Interviewer: How does an antibody grip a surface that mixes acidic and basic side chains with hydrophobic patches and exposed backbone? That is the problem posed by this site on a CoA-binding domain-containing protein.

The target is: MADMETIQNLIDKALDECTIAIVGLSPRIDRPSNEVARYLREVGYRIIPVNPLEKEILGERSYSALEEIAEPIGVVNIFKRPGEVEPVVKSAILIGAKYVWMQEGIVNDGAAEIAVSEGLIAIMDRCIKKEHEARAYRLKSGI

The starting antibody Fv is: VH: QITLKESGPTLVKPTQTLTLTCTFSGFRISETGINASWIRQPPGKALEWLASIQSFDMKKYNPSLKSRLTVTKDTSKNQVVLTMTNMDPVDTATYYCARKAGQYFAYWGQGTLVTVSS VL: DIQMTQSPSSLSTSVGDRVTITCRASQDISNFFAWYQQKPGKAPKLLIYDADDLVSGVASRFSGSGSGTDFTFTISSLQPEDVATYFCQQNVFGLYTFGQGTKLEIK

This is the structural model for those sequences.
């Protein structure tokens, strides 16, 4: 278990990645996954939707699985029920991602342990938008 | 502290099959948790990744050598095993086992030199 | 396949000098890139990951930079213990290729 100082450093490093795959991204604008994706795109990230039920989301091709993506993925951002996380973590390991990031309210300690044992960084129960906003505010304020 | 040690023959003849074993200390492998790789280095030449075995028996092989390579685990002996078929003198190299942190090799064994000669 | 080309293949310089080694990838690999040091008769040692992140405990005179296809490794002031061969490595898609190495010697 990392202390709070270590966790914040890992979050900050994750936010420095360029490309984020969003697993479970909804095309509906009123859903948290869509709101987060819109924010991340607006602040300069390359966003790759992963949703097998859609061909396109937010003007980007949507992939059925992480394995189909033909470019490096730094962060795998997960909007899935806790019981559905482990398959996503396995796919993230297979494609060589650096971070698996379970969104707010999503915790799976077993999946996180698998990710960590393979050398990935696991972040749980954190909103990537809120973390990015908080860091941006701190940098702007000089803290 | 995790350590790794390679073992196996130091001399094999052309066409024979090489079997190398990597033994872990400070860590017990399980059906769900292993992170091990094999990398070789011919004398004076570049490192060449051969194979990796990961969680849930997920395996990856160097595409140029895939038909000759098999990587497996033996949890009862806390070992990972590499098998390489049809050895040739150009396969003479130091063979390392390693464990990844993320996508880079942070822990290495001491290596074992395998000479392929008639 | 992603190929990694290092330059130069060997380098001889003096203690205290700045050393620069470059590595070029055959395609865009973002920052999925690392530098290793290998002393004679020893296994490689990871120095820098993600192109510019120094491994904890590695001397601060070592640094890395670059993204995409062009990567640079720097020793700000060469020390006697830095005599080694240095390798770059890409790790895109969970596949790994290494550069051919740069042998560093002291005059």
């Amino acid at each position: 278990m990392a202390d709070m100082e270590t966790i914040q450093n890992l979050i900050d490093k994750a936010l420095d990645e360029c490309t984020i795959a969003i697993v479970g991204l909804s095309p509906r604008i009123d859903r948290p996954s869509n709101e987060v994706a819109r924010y991340l795109r607006e602040v300069g990230y390359r966003i790759i939707p992963v949703n097998p039920l859609e061909k396109e989301i937010l003007g980007e091709r949507s992939y059925s699985a992480l394995e189909e993506i033909a470019e490096p993925i730094g962060v795998v951002n997960i909007f899935k029920r806790p019981g559905e996380v482990e398959p996503v973590v396995k796919s993230a390991i297979l494609i060589g991602a650096k971070y698996v990031w379970m969104q707010e309210g999503i915790v799976n300690d077993g999946a996180a342990e698998i990710a960590v044992s393979e050398g990935l960084i696991a972040i749980m129960d954190r909103c990537i938008k809120k973390e990015h906003e908080a860091r941006a505010y701190r940098l702007k304020s000089g803290i | 502290q995790i350590t790794l040690k390679e073992s196996g023959p130091t001399l094999v003849k052309p066409t024979q099959t090489l079997t190398l074993t990597c033994t872990f200390s400070g860590f017990r492998i399980s059906e769900t948790g292993i992170n091990a790789s094999w990398i070789r280095q011919p004398p004076g030449k570049a490192l060449e990744w051969l194979a990796s075995i990961q969680s849930f028996d997920m395996k990856k092989y160097n595409p140029s050598l895939k038909s000759r390579l098999t990587v497996t685990k033996d949890t009862s002996k806390n070992q990972v095993v590499l098998t390489m078929t049809n050895m040739d003198p150009v396969d003479t190299a130091t063979y390392y086992c390693a464990r990844k942190a993320g996508q880079y090799f942070a822990y290495w064994g001491q290596g074992t030199l395998v000479t392929v000669s008639s | 396949d992603i190929q990694m080309t290092q330059s130069p293949s060997s380098l001889s310089t003096s203690v205290g000098d700045r050393v620069t080694i470059t590595c070029r990838a055959s395609q865009d690999i973002s920052n999925f890139f690392a530098w290793y040091q290998q002393k004679p008769g020893k296994a490689p040692k990871l120095l820098i990951y993600d192109a510019d992140d120094l491994v904890s405990g590695v001397a601060s005179r070592f640094s890395g930079s670059g993204s995409g296809t062009d990567f640079t490794f720097t020793i700000s002031s060469l020390q006697p213990e830095d005599v080694a061969t240095y390798f770059c490595q890409q790790n895109v898609f969970g596949l790994y290729t290494f550069g051919q190495g740069t042998k560093l010697e002291i005059k």

Designer: Every structure and outcome here is a computed prediction, plausible but unconfirmed by measurement. H: and L: mark the antibody's heavy and light chains, each numbered sequentially, and residues without a prefix belong to the target.

Interviewer: H:S55, in CDR-H2, rests against E118 and hydrogen-bonds to it through both backbone and side chain. Would H:S55A be an upgrade for binding?

Designer: Yes, a large predicted upgrade, and this mutant becomes the parent sequence. Alanine keeps the backbone bond and the packing, while H:I34 gains a backbone bond to E118. Removing the hydroxyl may let that glutamate settle better against the antibody's main chain.

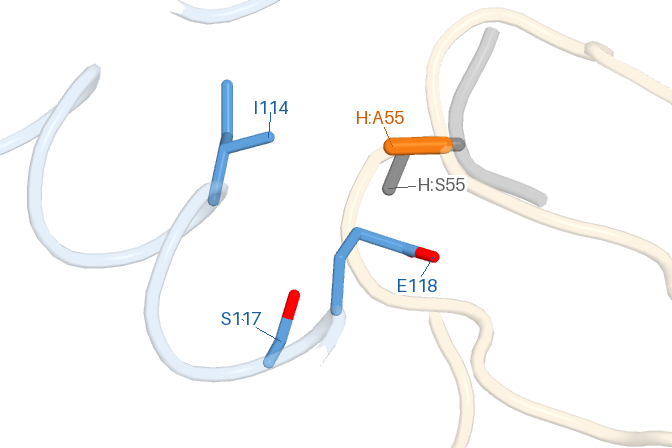
H:S55A beside I114, S117 and E118, with the old side chain gray, the new one orange and target residues blue. Dashes in these pictures mark polar contacts in a single prediction; the text goes by what most predictions agree on, which may be fewer bonds.

Interviewer: L:G94, in CDR-L3, only grazes I95 and G96. Does binding rise after L:G94R?

Designer: No, predicted binding stays flat, so glycine remains. Arginine forms a salt bridge with E118 and bonds to the backbones of I93 and E118. However, H:I34 and H:G102 lose their backbone bonds to the target, which may cancel the gain.

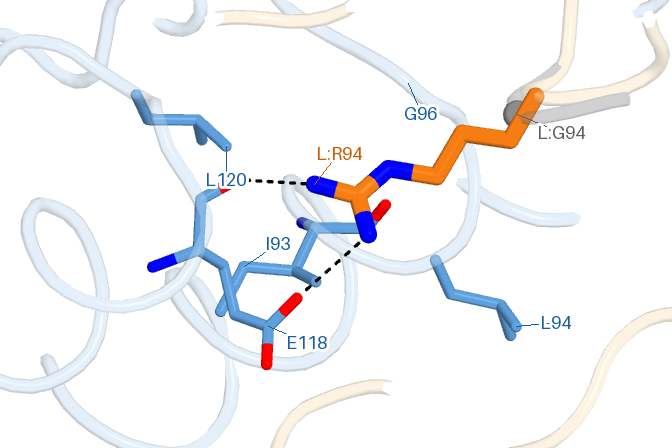
L:G94R with I93, G96 and E118.

Interviewer: H:G102, in CDR-H3, bonds backbone to backbone with G119. How would you categorise H:G102L?

Designer: Affinity-enhancing in the model, and it joins the parent sequence. Leucine keeps that bond and lies against K98, Y99 and I121, probably covering nonpolar surface that glycine leaves open.

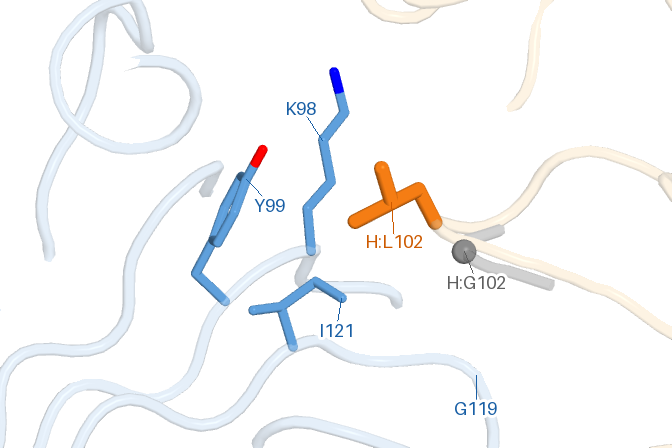
H:G102L with K98, Y99, G119 and I121.

Interviewer: L:V55, in CDR-L2, has no lasting contact with the target. Does the antibody attach better after L:V55E?

Designer: Yes, it is predicted to attach better, and the mutation is kept. Glutamate touches M1 and bonds to its backbone, while H:A101, H:Y104 and L:Y49 also meet M1. Engaging the target's N-terminus may explain the gain.

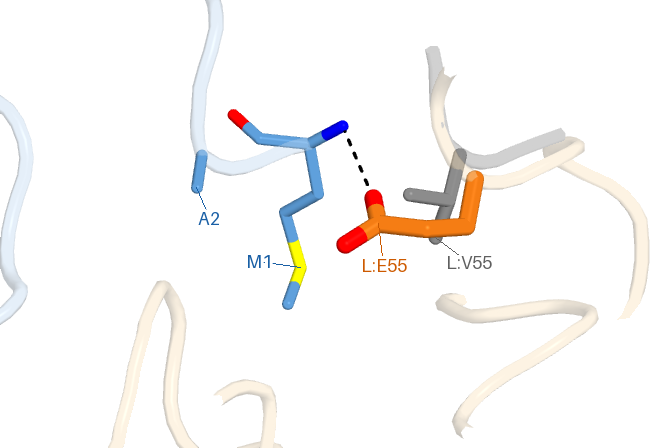
L:V55E with M1 and A2.

Interviewer: L:I29, in CDR-L1, just brushes P72. Suppose someone swaps in L:I29D. Is that an upgrade?

Designer: No, a large predicted downgrade. The model finds no reliable bound arrangement, so contacts cannot explain it. Perhaps isoleucine supports the loop from within, where a charge would be poorly tolerated.

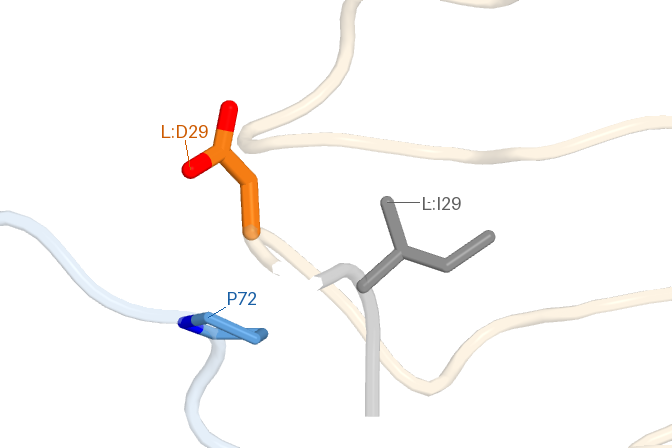
L:I29D near P72, with the mutant laid onto the parent sequence's pose.

Interviewer: L:N31, in the same loop, hydrogen-bonds to K98. Does binding rise with L:N31E?

Designer: No, computed binding falls sharply. Despite its opposite charge, glutamate hardly meets K98, and H:N35 loses its backbone bond to E118. Repulsion from the nearby D16 and E17 may contribute.

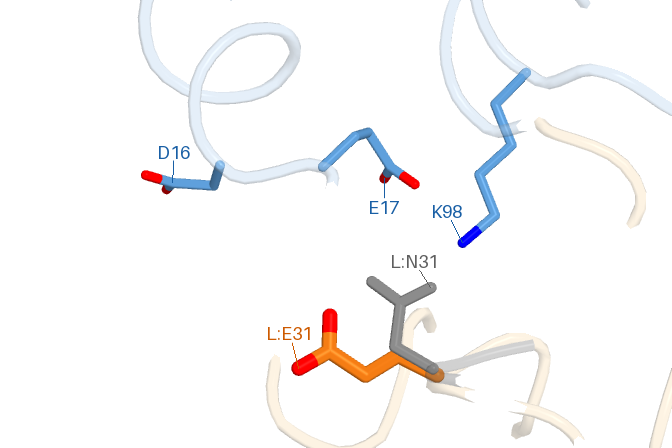
L:N31E with D16, E17 and K98.

Interviewer: H:I34, in CDR-H1, bonds to E118 through its backbone. Categorise H:I34R.

Designer: Affinity-reducing, by prediction. Arginine keeps that bond and leans on S117, but H:T32 and H:N35 lose their backbone bonds to S117 and E118. The long side chain may nudge the loop out of position.

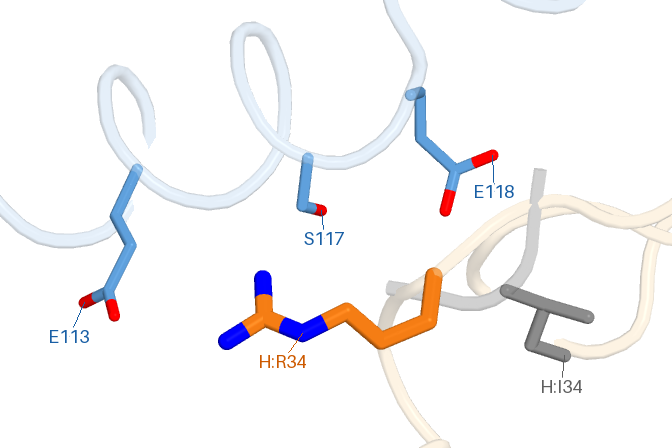
H:I34R with E113, S117 and E118.

Interviewer: H:Y107, in CDR-H3, makes no persistent target contact, while L:F93, in CDR-L3, lies against A70 and E71. Does H:Y107G/L:F93Y attach better?

Designer: No, it is expected to attach less well. The new tyrosine keeps the packing and bonds to the A70 backbone, but H:N35 and H:R99 lose bonds to E118 and S117. Glycine may loosen CDR-H3, though neither mutation can be blamed alone.

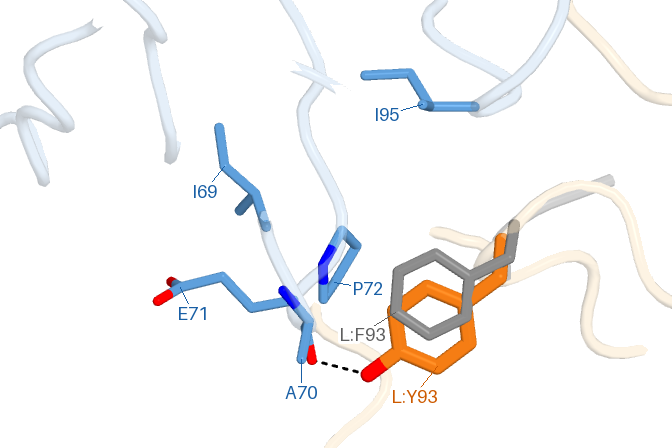
L:F93Y with A70, E71 and P72.

Interviewer: In CDR-H3, H:A101 touches M1, while H:L102 contacts M1, K98, Y99 and I121 and bonds to G119. Would H:A101H/H:L102V be an upgrade?

Designer: No, more of a wash in the model, so the parent sequence stands. Histidine only skims G119, and valine keeps the backbone bond but loses leucine's packing. A new backbone bond between H:Q103 and G119 may compensate.

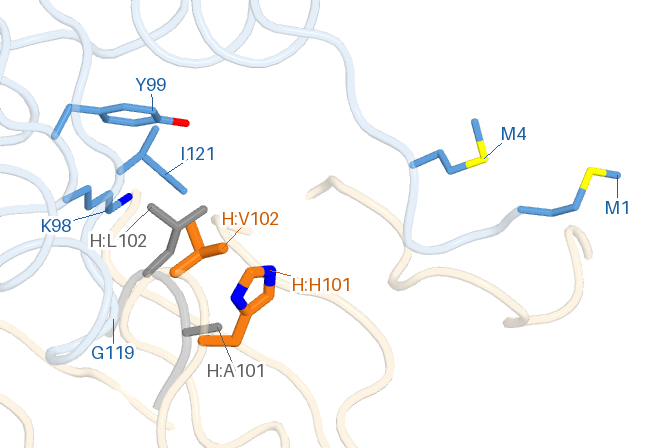
H:A101H/H:L102V with M1, K98, Y99, G119 and I121.

Interviewer: Return to L:N31 and its bond to K98. Does binding rise after L:N31Q?

Designer: No, it is predicted to fall. Glutamine offers the same amide on a side chain one carbon longer, yet loses the bond and scarcely contacts K98. That suggests length matters here even without a change in charge.

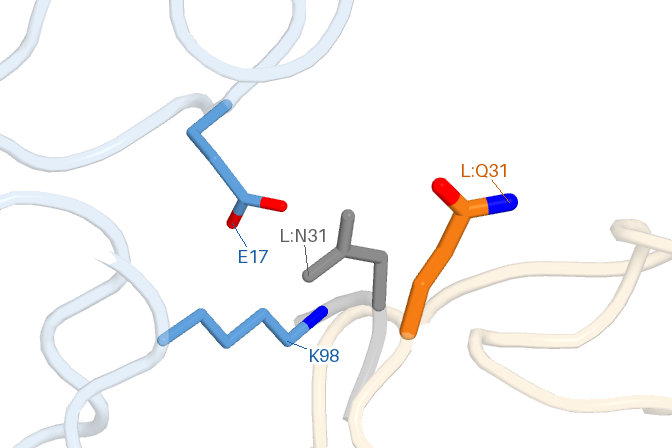
L:N31Q with E17 and K98.

Interviewer: H:Q54, in CDR-H2, touches I93 and bonds to its backbone. L:F32, in CDR-L1, covers P72, I73, G74 and K98. Which category fits H:Q54I/L:F32Q?

Designer: Strongly affinity-reducing, as modelled. Isoleucine still touches I93 but cannot make the bond. Glutamine meets P72 and bonds to K98, giving up the ring's broader coverage. Either loss, or both, could be responsible.

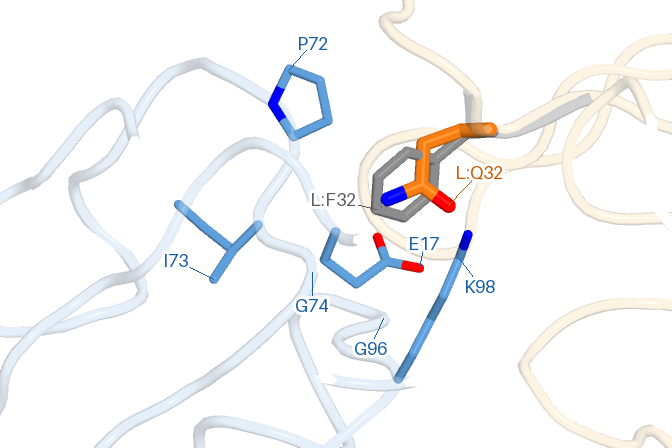
L:F32Q with P72, I73, G74 and K98.

Interviewer: H:A55 holds E118 by packing and a backbone bond, and L:F93 still rests on A70 and E71. Is attachment better after H:A55S/L:F93N?

Designer: No, predicted attachment is weaker. Serine restores its extra bond to E118, but H:N35 loses its own. Asparagine trades the ring's packing for a bond to the A70 backbone. The earlier comparison at H:55 makes serine a suspect, while asparagine's share is unclear.

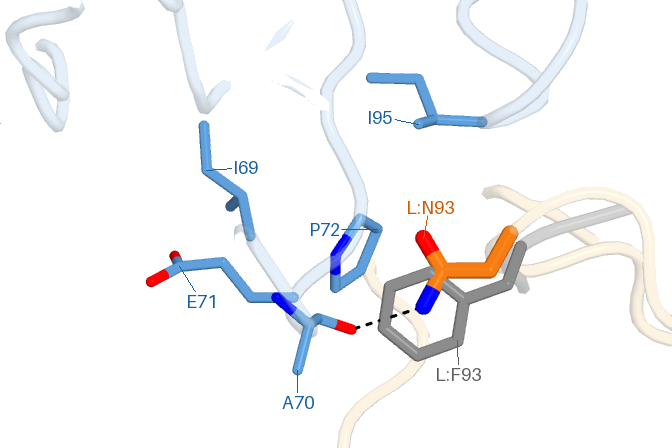
L:F93N with A70, E71 and P72.

Interviewer: Suppose L:N31Y replaces the asparagine that bonds to K98. Is that an upgrade?

Designer: No, a large computed downgrade. Tyrosine contacts and hydrogen-bonds to E17 and C18, but the K98 bond disappears, as do backbone bonds from H:T32 and H:N35. All three replacements are larger than asparagine and lose the K98 bond, which suggests a need for a short polar side chain.

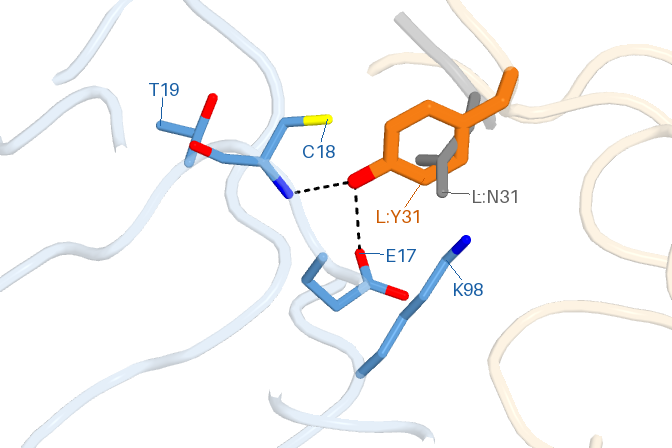
L:N31Y with E17, C18 and K98.

Interviewer: H:I34 has its backbone bond to E118, and L:F93 its contacts with A70 and E71. Does binding rise after H:I34A/L:F93R?

Designer: Yes, predicted binding rises, and both mutations are kept. Alanine preserves the E118 bond. Arginine bonds to the backbones of E67 and I69 and lies along A70 and I95. Its reach and hydrogen-bond donors plausibly suit those carbonyls, but neither mutation appears alone, so the credit cannot be divided.

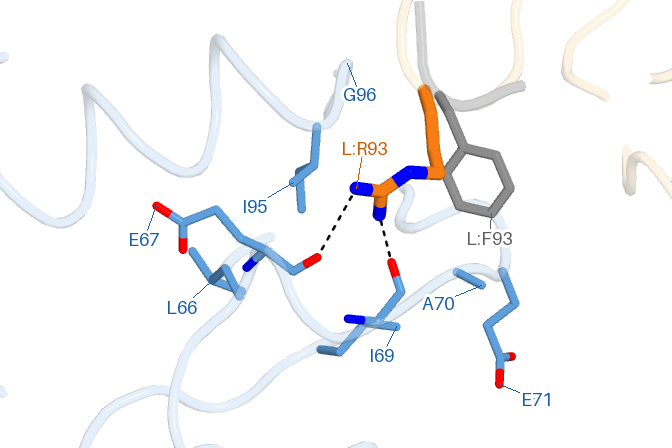
L:F93R with E67, I69, A70 and I95.

Interviewer: Which design is best overall?

Designer: The one carrying H:I34A/H:S55A/H:G102L/L:V55E/L:F93R, which is predicted to bind far better than the start.

Its sequence is: VH: QITLKESGPTLVKPTQTLTLTCTFSGFRISETGANASWIRQPPGKALEWLASIQAFDMKKYNPSLKSRLTVTKDTSKNQVVLTMTNMDPVDTATYYCARKALQYFAYWGQGTLVTVSS VL: DIQMTQSPSSLSTSVGDRVTITCRASQDISNFFAWYQQKPGKAPKLLIYDADDLESGVASRFSGSGSGTDFTFTISSLQPEDVATYFCQQNVRGLYTFGQGTKLEIK

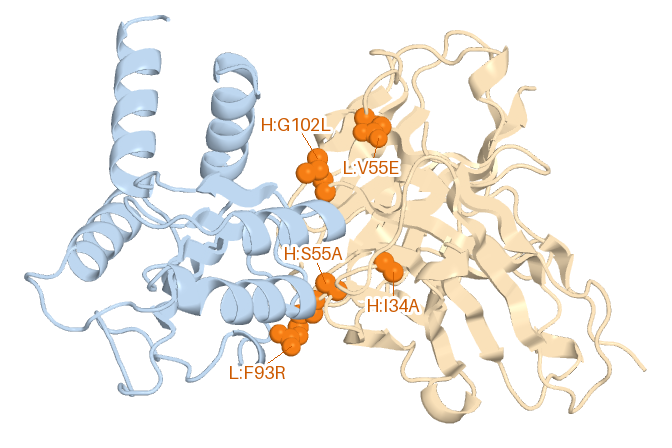
The whole final complex, with the target pale blue, the antibody pale orange and side chains that differ from the start as orange spheres.

Interviewer: What does this target want from a binder?

Designer: The predictions favor backbone bonds to E118 and G119 from H:34, H:35, H:55 and H:102. Alanine suits H:55 and is accommodated at H:34, while leucine at H:102 adds packing against I121. H:Q54, H:F56 and H:M58 hold the helix bearing K90 and I93 with an amide and two hydrophobic side chains.

In the light chain, they favor asparagine at L:31 for K98. Paired mutations also point, less firmly, to an aromatic ring at L:32 over P72 and arginine at L:93 reaching the backbone of E67 and I69. Glutamate is favored at L:55, although its M1 contact is absent from the final interface.

They disfavor aspartate at L:29, larger residues at L:31 and arginine at H:34. More generally, added side-chain contacts tend not to help when they cost the heavy chain its backbone bonds to E118.